Researcher: The target is a glutaredoxin from Georgenia, possibly a single domain of the protein: MSTSPARVTVVTAPGCPFYAGVVNTLDKLAERHDLTVIEVLAQTPEGMVLVDEFRPAMMPLVLVDGVYFSEGVLPAERLEQRLAETRSA

The starting design is a 93-residue minibinder: MSLAEALRKLRESLRLKFMLNGAPAFEEEEDREAYIELIDLLIRLAMRRLERTAERNGARYASMSDEELEREAERWWERNGGAGIRIRTYRKN

The predicted pose of the binder on its target:
Amino acid sequence: MSTSPARVTVVTAPGCPFYAGVVNTLDKLAERHDLTVIEVLAQTPEGMVLVDEFRPAMMPLVLVDGVYFSEGVLPAERLEQRLAETRSA
Amino acid sequence: MSLAEALRKLRESLRLKFMLNGAPAFEEEEDREAYIELIDLLIRLAMRRLERTAERNGARYASMSDEELEREAERWWERNGGAGIRIRTYRKN
């Protein structure tokens, strides 16, 4: 059985007002969950691929395990519920 | 060659460049696995987008020689080379 850390991908841009809140939320969740946090800059070719695919209205764009999760403010309670469900097996 | 074959060659070249030249030193195996998953996702999405616009992009890519496809992969790589990706694994307390 694999207990791999959750893959949380954060696509962000310089000066995004929600970025610090997203980082703070992930830092707190990391105290209770194994996380691999992947940060991608939106203006790079790899970031633009993700932005073009998911077309977020706000940054940061957050994916969990490669699947769209949120944009802008990261909903901490909702994310923690997702992590508990996928990592309780 | 077909668009599908050209995109497969482009995909493999880009994957190799990300693995050989862009991959950071991984502190844990999970970081390496996450990088591979991200690269595979990015390349899949890029190829799917090219397929959706195949009428115009397909003629361009399908007409390229293997050398031209490699140069195209190098152009994609040179823009960022993985510099826009940072990865860290956090273990719970």
């Amino acid at each position: 059985m694999s207990t791999s850390p959750a893959r949380v991908t954060v696509v962000t841009a310089p000066g995004c007002p929600f970025y610090a809140g997203v980082v703070n939320t992930l830092d707190k969740l990391a105290e209770r969950h194994d996380l691999t946090v992947i940060e991608v800059l939106a203006q790079t070719p790899e970031g633009m691929v993700l932005v073009d695919e998911f077309r977020p209205a706000m940054m940061p764009l957050v994916l969990v395990d490669g699947v769209y999760f949120s944009e802008g403010v990261l909903p901490a309670e909702r994310l923690e519920q997702r992590l508990a469900e996928t990592r309780s097996a | 060659m077909s668009l599908a074959e050209a995109l497969r060659k482009l995909r493999e070249s880009l994957r190799l460049k990300f693995m050989l030249n862009g991959a950071p030193a991984f502190e844990e195996e999970e970081d390496r696995e996450a990088y591979i998953e991200l690269i595979d996702l990015l390349i899949r999405l890029a190829m799917r987008r090219l397929e959706r616009t195949a009428e115009r992009n397909g003629a361009r890519y399908a007409s390229m020689s293997d050398e031209e496809l490699e140069r195209e992969a190098e152009r994609w790589w040179e823009r960022n080379g993985g510099a826009g990706i940072r990865i860290r694994t956090y273990r719970k307390n």

Where do they meet?

Modeller: The binder's strand pairs, backbone to backbone, with the target strand running from Leu35 to Leu41. The binder's second helix lies across target Pro5, Arg7 and Ile38 and continues along the target helix bearing Glu46, Val49, Leu50, Asp52 and Glu53. All structures and outcomes here come from computation, not from experiment.

Researcher: Each step edits the best design so far, the parent. What does E33A do, in the binder's second helix?

Modeller: The predicted binding is about the same. Binder Glu33 forms a salt bridge with target Arg7, which alanine only grazes. That bridge seems dispensable, perhaps because binder Glu37 also pairs with the arginine. The parent stays.

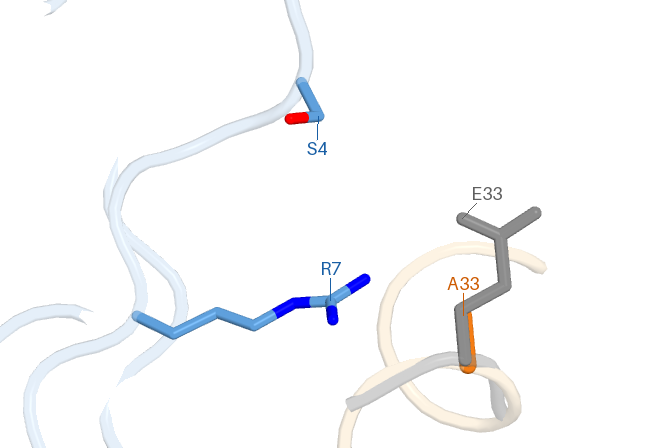
E33A is shown near target Ser4 and Arg7, with the old side chain gray, the new one orange and target residues blue. In every panel, a dashed line is a polar contact in that particular model; a bond that most other predictions lack is treated as absent in the text.

Researcher: And E37D, one turn along?

Modeller: It is computed to be neutral and is not kept. The shorter aspartate retains the salt bridge to target Arg7 and rests against it, while binder Glu33 loses its own bridge. The arginine appears to accept different arrangements of nearby acids.

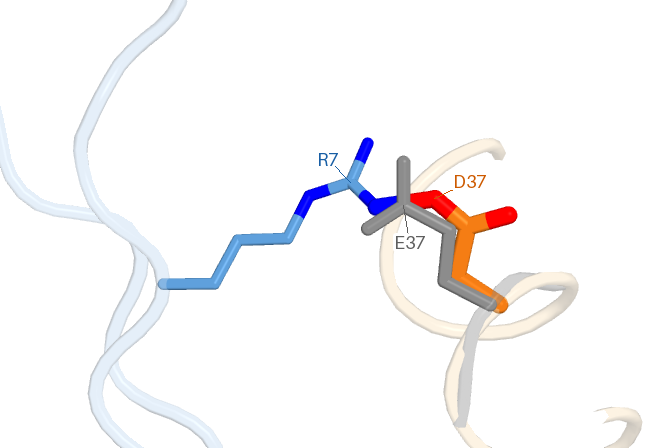
E37D is shown with target Arg7.

Researcher: What about Y90W, in the binder's strand?

Modeller: That design is less likely to bind, by the model. Binder Tyr90 lies against target Ala30 and Val37 and shares a backbone hydrogen bond with Leu35. The larger ring may fit poorly, but the variant has no reliable placement to confirm that.

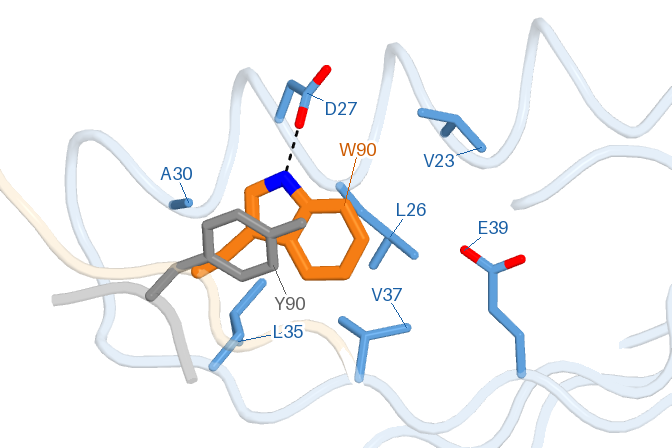
Y90W is shown among target residues including Ala30, Leu35 and Val37.

Researcher: Back in the second helix, how does A34E fare?

Modeller: It is a predicted loss. Binder Ala34 nestles against target Arg7 and Ile38, and the variant's position is uncertain. An acid near arginine sounds attractive, but glutamate may need more room and more water than this spot offers.

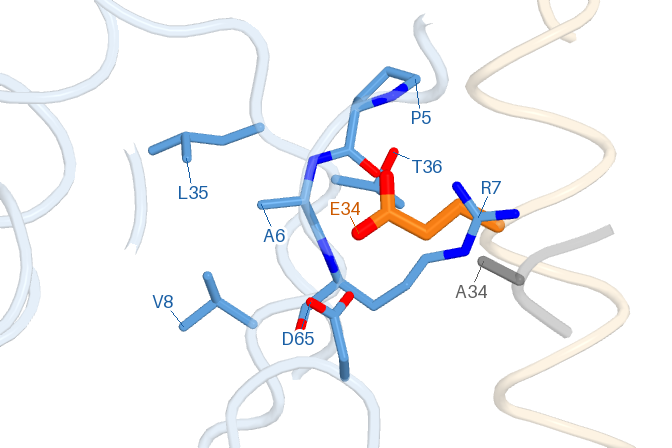
A34E is laid onto the parent's pose, with target residues including Pro5, Arg7 and Thr36.

Researcher: And A34I at the same position?

Modeller: This too is computed to be unfavorable, with no dependable structure for the complex. Since both a charged and a hydrophobic replacement lose out, I infer that alanine's small size is what suits target Arg7 and Ile38.

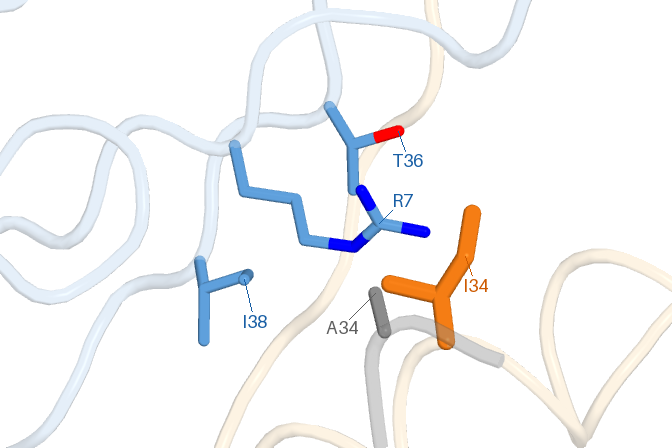
A34I is shown with target Arg7, Thr36 and Ile38.

Researcher: What comes of S13A, in the binder's first helix?

Modeller: The prediction hardly moves, so serine stays. Neither residue makes lasting contact with the target. Alanine generally favors helices, but that brings no evident benefit here.

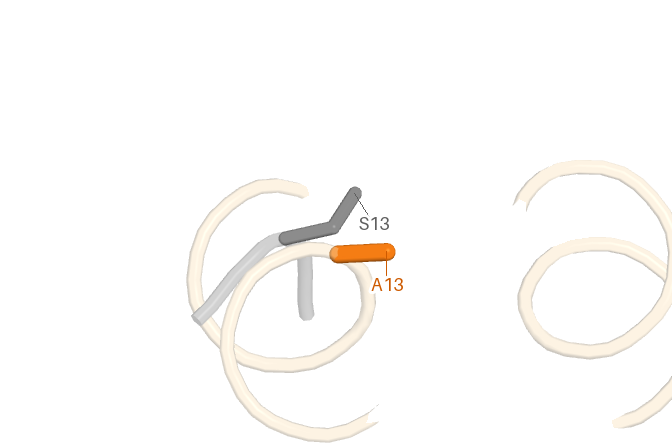
S13A is shown with no target residue close enough to draw.

Researcher: How about E30R, early in the second helix?

Modeller: By the model, it makes binding less likely. Binder Glu30 leans on target Pro5, whereas the arginine variant cannot be placed with confidence. Repulsion from target Arg7 could contribute, as could simply removing the acid.

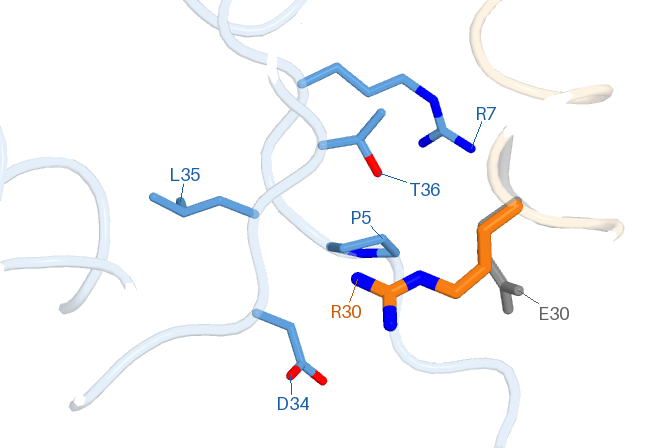
E30R is shown with target residues including Pro5, Arg7 and Asp34.

Researcher: Farther along that helix, what does L45N do?

Modeller: It gives a predicted loss. Binder Leu45 sits against target Val49 and Glu53. Asparagine's contacts are unresolved, but a short polar amide is probably a poor cover for valine and the carbon stem of glutamate.

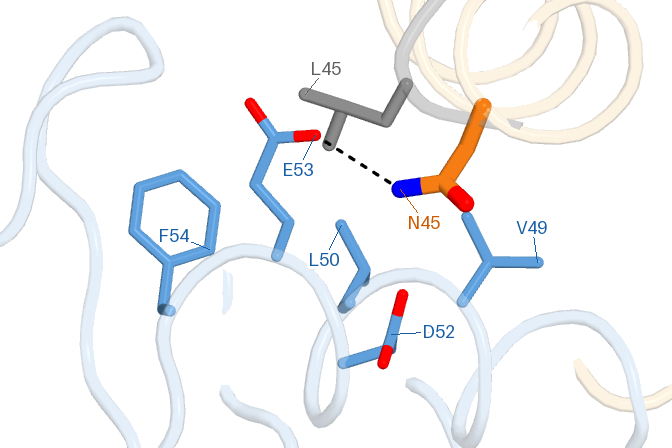
L45N is shown with target Val49, Leu50, Asp52, Glu53 and Phe54.

Researcher: And L41K, a turn earlier in the binder?

Modeller: The edit is computed to be unfavorable. Binder Leu41 only brushes target Leu50 and Gly66, and the lysine variant has no trustworthy pose. A charge may be unwelcome beside the target's leucine, even where contact is light.

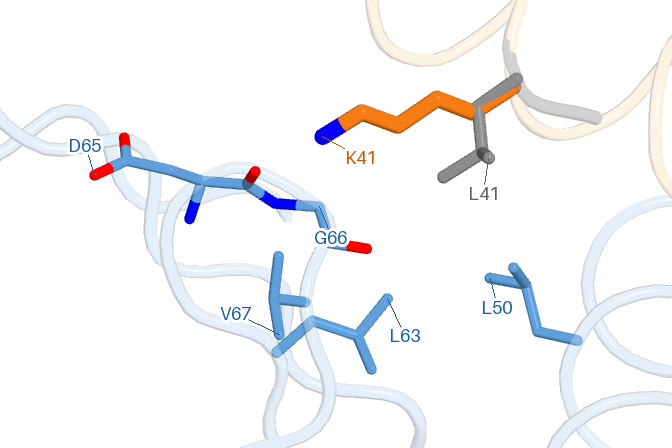
L41K is laid onto the parent's pose, with target residues including Leu50, Leu63 and Gly66.

Researcher: What about L41F instead?

Modeller: Another predicted loss, again without a settled arrangement. Phenylalanine is hydrophobic, so charge cannot explain both results. Leucine's size and shape may also matter near target Leu50 and Gly66, or within the binder's own fold.

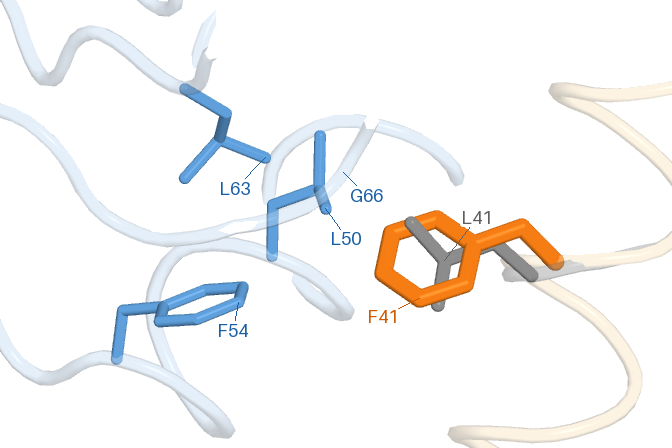
L41F is shown with target Leu50, Phe54, Leu63 and Gly66.

Researcher: Returning to binder position 30, how does E30S do?

Modeller: The model rates it less likely to bind. Glutamate's contact with target Pro5 gives way to an uncertain pose. Serine adds no positive charge, so losing the acid near target Arg7 is a plausible cause shared with E30R.

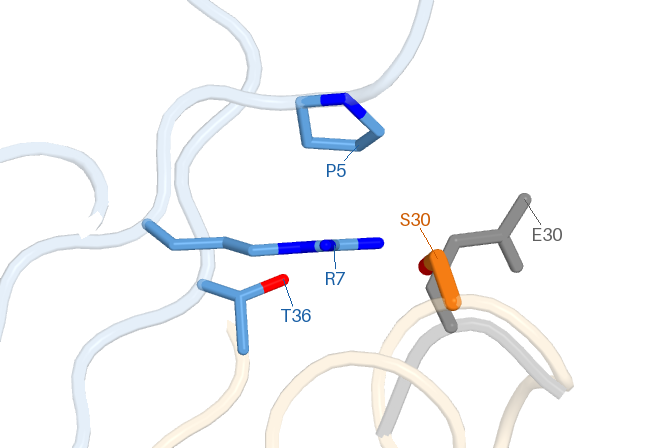
E30S is shown with target Pro5, Arg7 and Thr36.

Researcher: What happens with R49M, also in the second helix?

Modeller: It comes out as a predicted loss. Binder Arg49 forms a salt bridge with target Asp52. Methionine is long but uncharged, so the missing charge pair is the likely cause, though its own contacts cannot be established.

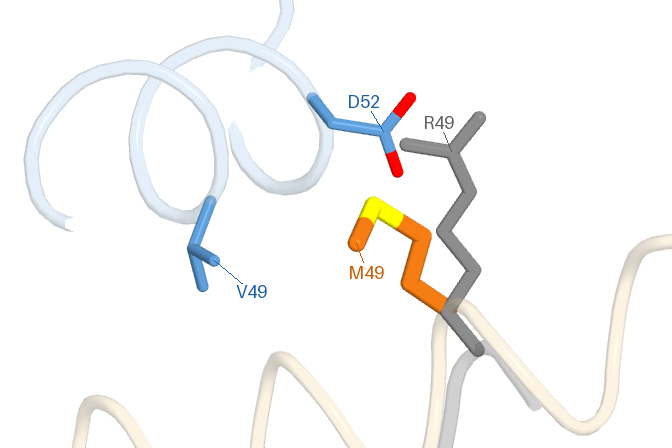
R49M is shown with target Val49 and Asp52.

Researcher: And F18L, in the first helix?

Modeller: Binding is about as likely as before, by the model. Either side chain just skims target Glu46. The backbone hydrogen bond from binder Gly84 to that glutamate disappears at no apparent cost. The starting design remains the parent.

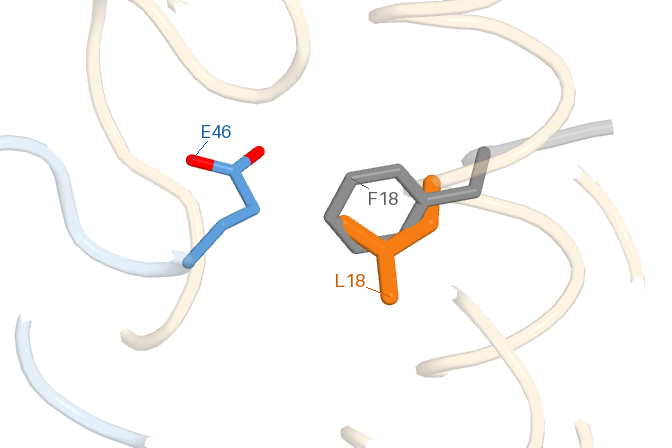
F18L is shown with target Glu46.

Researcher: What does N80W do, in the loop leading to the binder's strand?

Modeller: It brings a large predicted gain and becomes the parent. Binder Asn80 touches target Thr44 and Pro45, while tryptophan lies against Pro45 and Val49. Its broad ring plausibly covers this hydrophobic patch on the target helix better than a small amide can. The gain comes even though binder Gly84 loses its hydrogen bond to target Glu46.

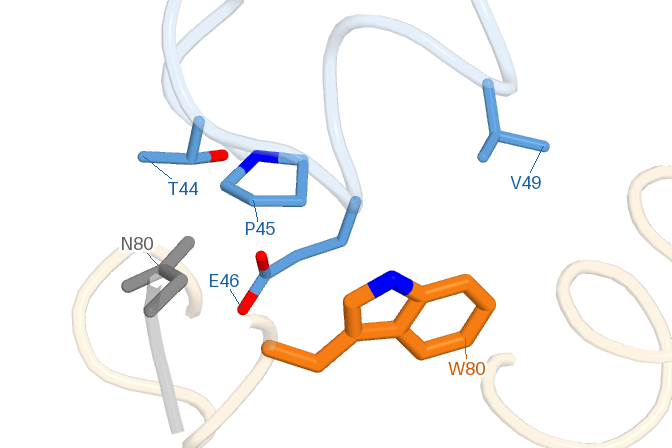
N80W is shown with target Thr44, Pro45, Glu46 and Val49.

Researcher: On that parent, how does L41R fare in the second helix?

Modeller: It is far less likely to bind, by the model. Binder Leu41 has only a glancing contact with target Leu50. Arginine reaches target Phe54 and hydrogen-bonds to the Gly66 backbone, and binder Arg91 gains a salt bridge with target Asp34. These added contacts don't explain the loss. Together with lysine and phenylalanine, the result suggests a need for leucine's compact, nonpolar shape.

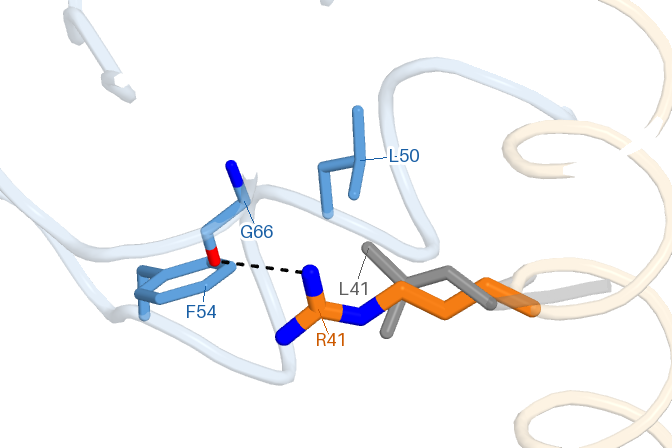
L41R is shown with target Leu50, Phe54 and Gly66.

Researcher: What about W77F, in the binder's fourth helix?

Modeller: It is computed to be favorable, and is carried forward with N80W. Neither ring has a stable contact with the target, so the effect is presumably indirect. Binder Arg49 now presses against target Asp52, binder Arg52 forms a salt bridge with target Glu53, and binder Arg79 meets target Pro45. Meanwhile binder Trp80 gives up its packing against target Pro45 and Val49, so those particular contacts seem not to be essential. A smaller ring at position 77 may let its surroundings settle differently.

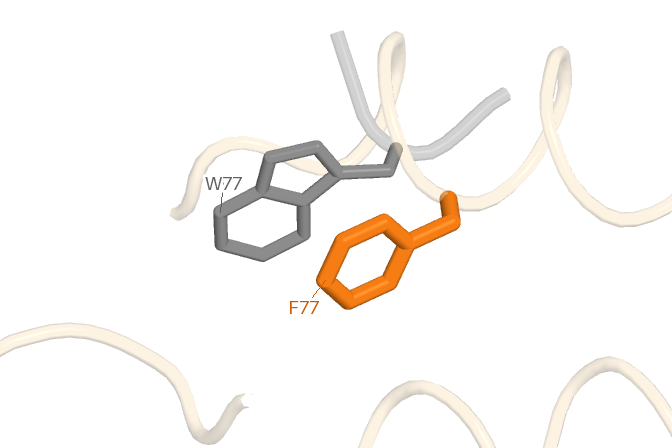
W77F is shown with no target residue near enough to draw.

Researcher: With both edits in place, what does E33A do?

Modeller: Once more the model sees essentially no change, and the edit is not kept. The salt bridge from binder Glu33 to target Arg7 dwindles to a faint touch, just as it does in the starting design.

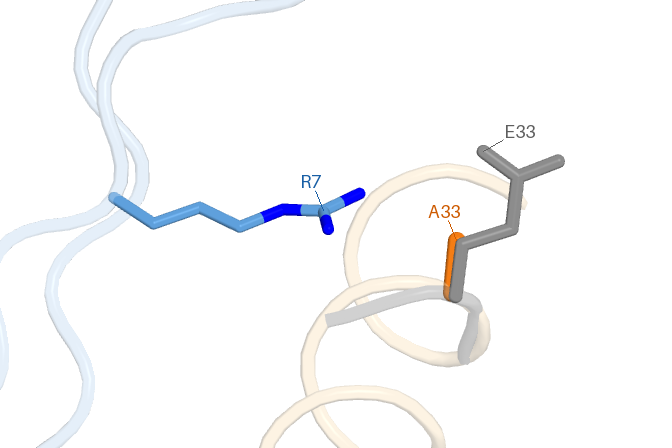
E33A is shown with target Arg7.

Researcher: And I85N, at the start of the binder's strand?

Modeller: That is a large predicted loss. Binder Ile85 fits against target Val40 and Glu46, but asparagine holds no consistent contact and the binder shifts. Binder Arg49, Arg79 and Trp80 lose their packing against target Asp52, Pro45 and Glu46, respectively. Binder Arg86 now meets target Thr44 and forms a salt bridge with Glu46, which binder Ile87 also touches, yet these contacts do not compensate. The isoleucine probably anchors this end of the strand.

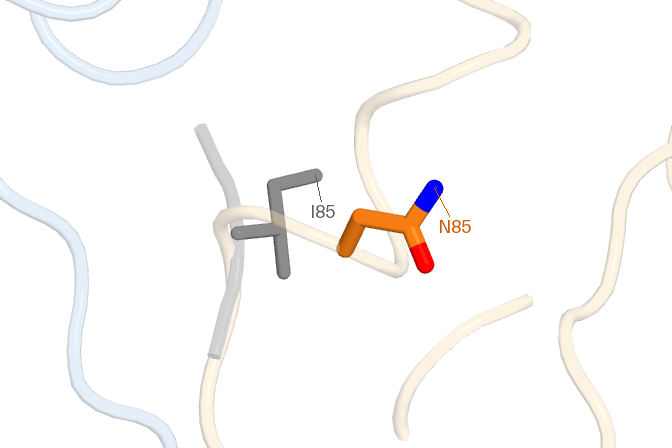
I85N is shown with the old binder laid onto the new pose and no target residue close enough to draw.

Researcher: How does E30D do, in the second helix?

Modeller: It is computed to be about neutral, so the parent stands. In this parent, binder Glu30 touches target Pro5 and forms a salt bridge with Arg7, while aspartate keeps only the proline contact. Binder Glu37 also loses its bridge to Arg7, and binder Ala34 gains contact with target Thr36. Set beside the earlier serine and arginine results, this suggests that negative charge here matters more than a specific bridge.

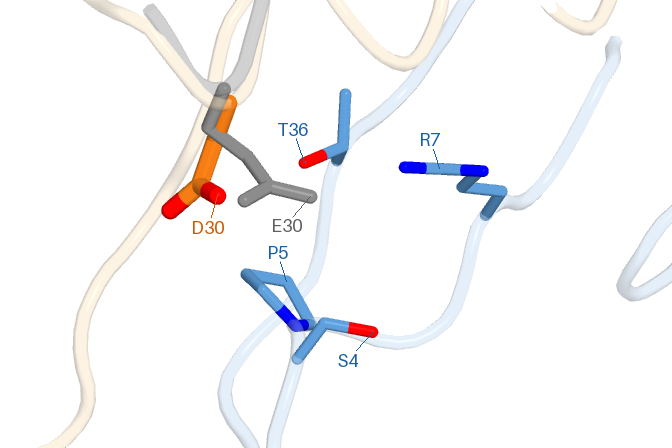
E30D is shown with target Ser4, Pro5, Arg7 and Thr36.

Researcher: Which design is best overall?

Modeller: The one carrying N80W and W77F. By the model, it is far more likely to bind than the start, and its interface is predicted with confidence. Its sequence is: MSLAEALRKLRESLRLKFMLNGAPAFEEEEDREAYIELIDLLIRLAMRRLERTAERNGARYASMSDEELEREAERWFERWGGAGIRIRTYRKN

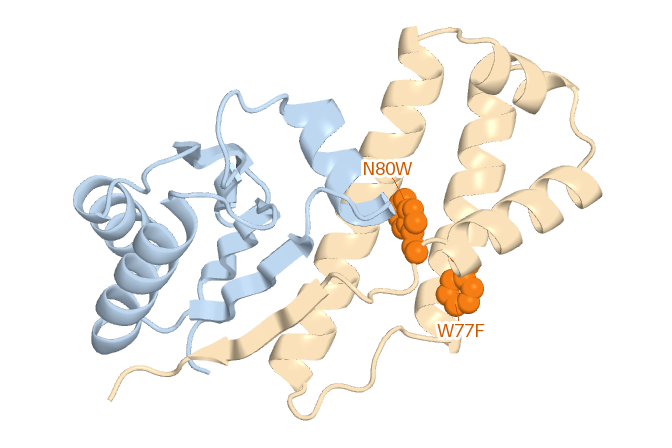
The whole final complex is shown with the target pale blue, the binder pale orange and the side chains changed by W77F and N80W as orange spheres.

Researcher: So what does this target want from a binder?

Modeller: The predictions favor a strand paired along target Leu35 to Leu41, with a hydrophobic anchor, binder Ile85, against target Val40 and Glu46, and binder Tyr90 against target Ala30 and Val37. Just before the strand, they favor tryptophan at binder position 80 and phenylalanine at 77, away from the target. In the best design, Trp80 rests on target Glu46, which also accepts backbone hydrogen bonds from binder Gly81 and Gly82.

Along the binder's second helix, they favor an acid at 30 near target Pro5 and Arg7, a small residue at 34, and leucines at 41 and 45 beside the target helix. Binder Arg49 supplies a positive partner for target Asp52. Binder Leu42 covers target Val49 and Leu50, and binder Arg48 and Arg52 pair with target Glu53, though no step tests those residues. Binder positions 13, 18, 33 and 37 tolerate the edits tried.

The predictions disfavor bulk at binder position 34, tryptophan at 90, a polar amide at 45 or 85, and removing the acid at 30 or the positive charge at 49. They also disfavor a basic or aromatic residue at 41, even when it adds contacts.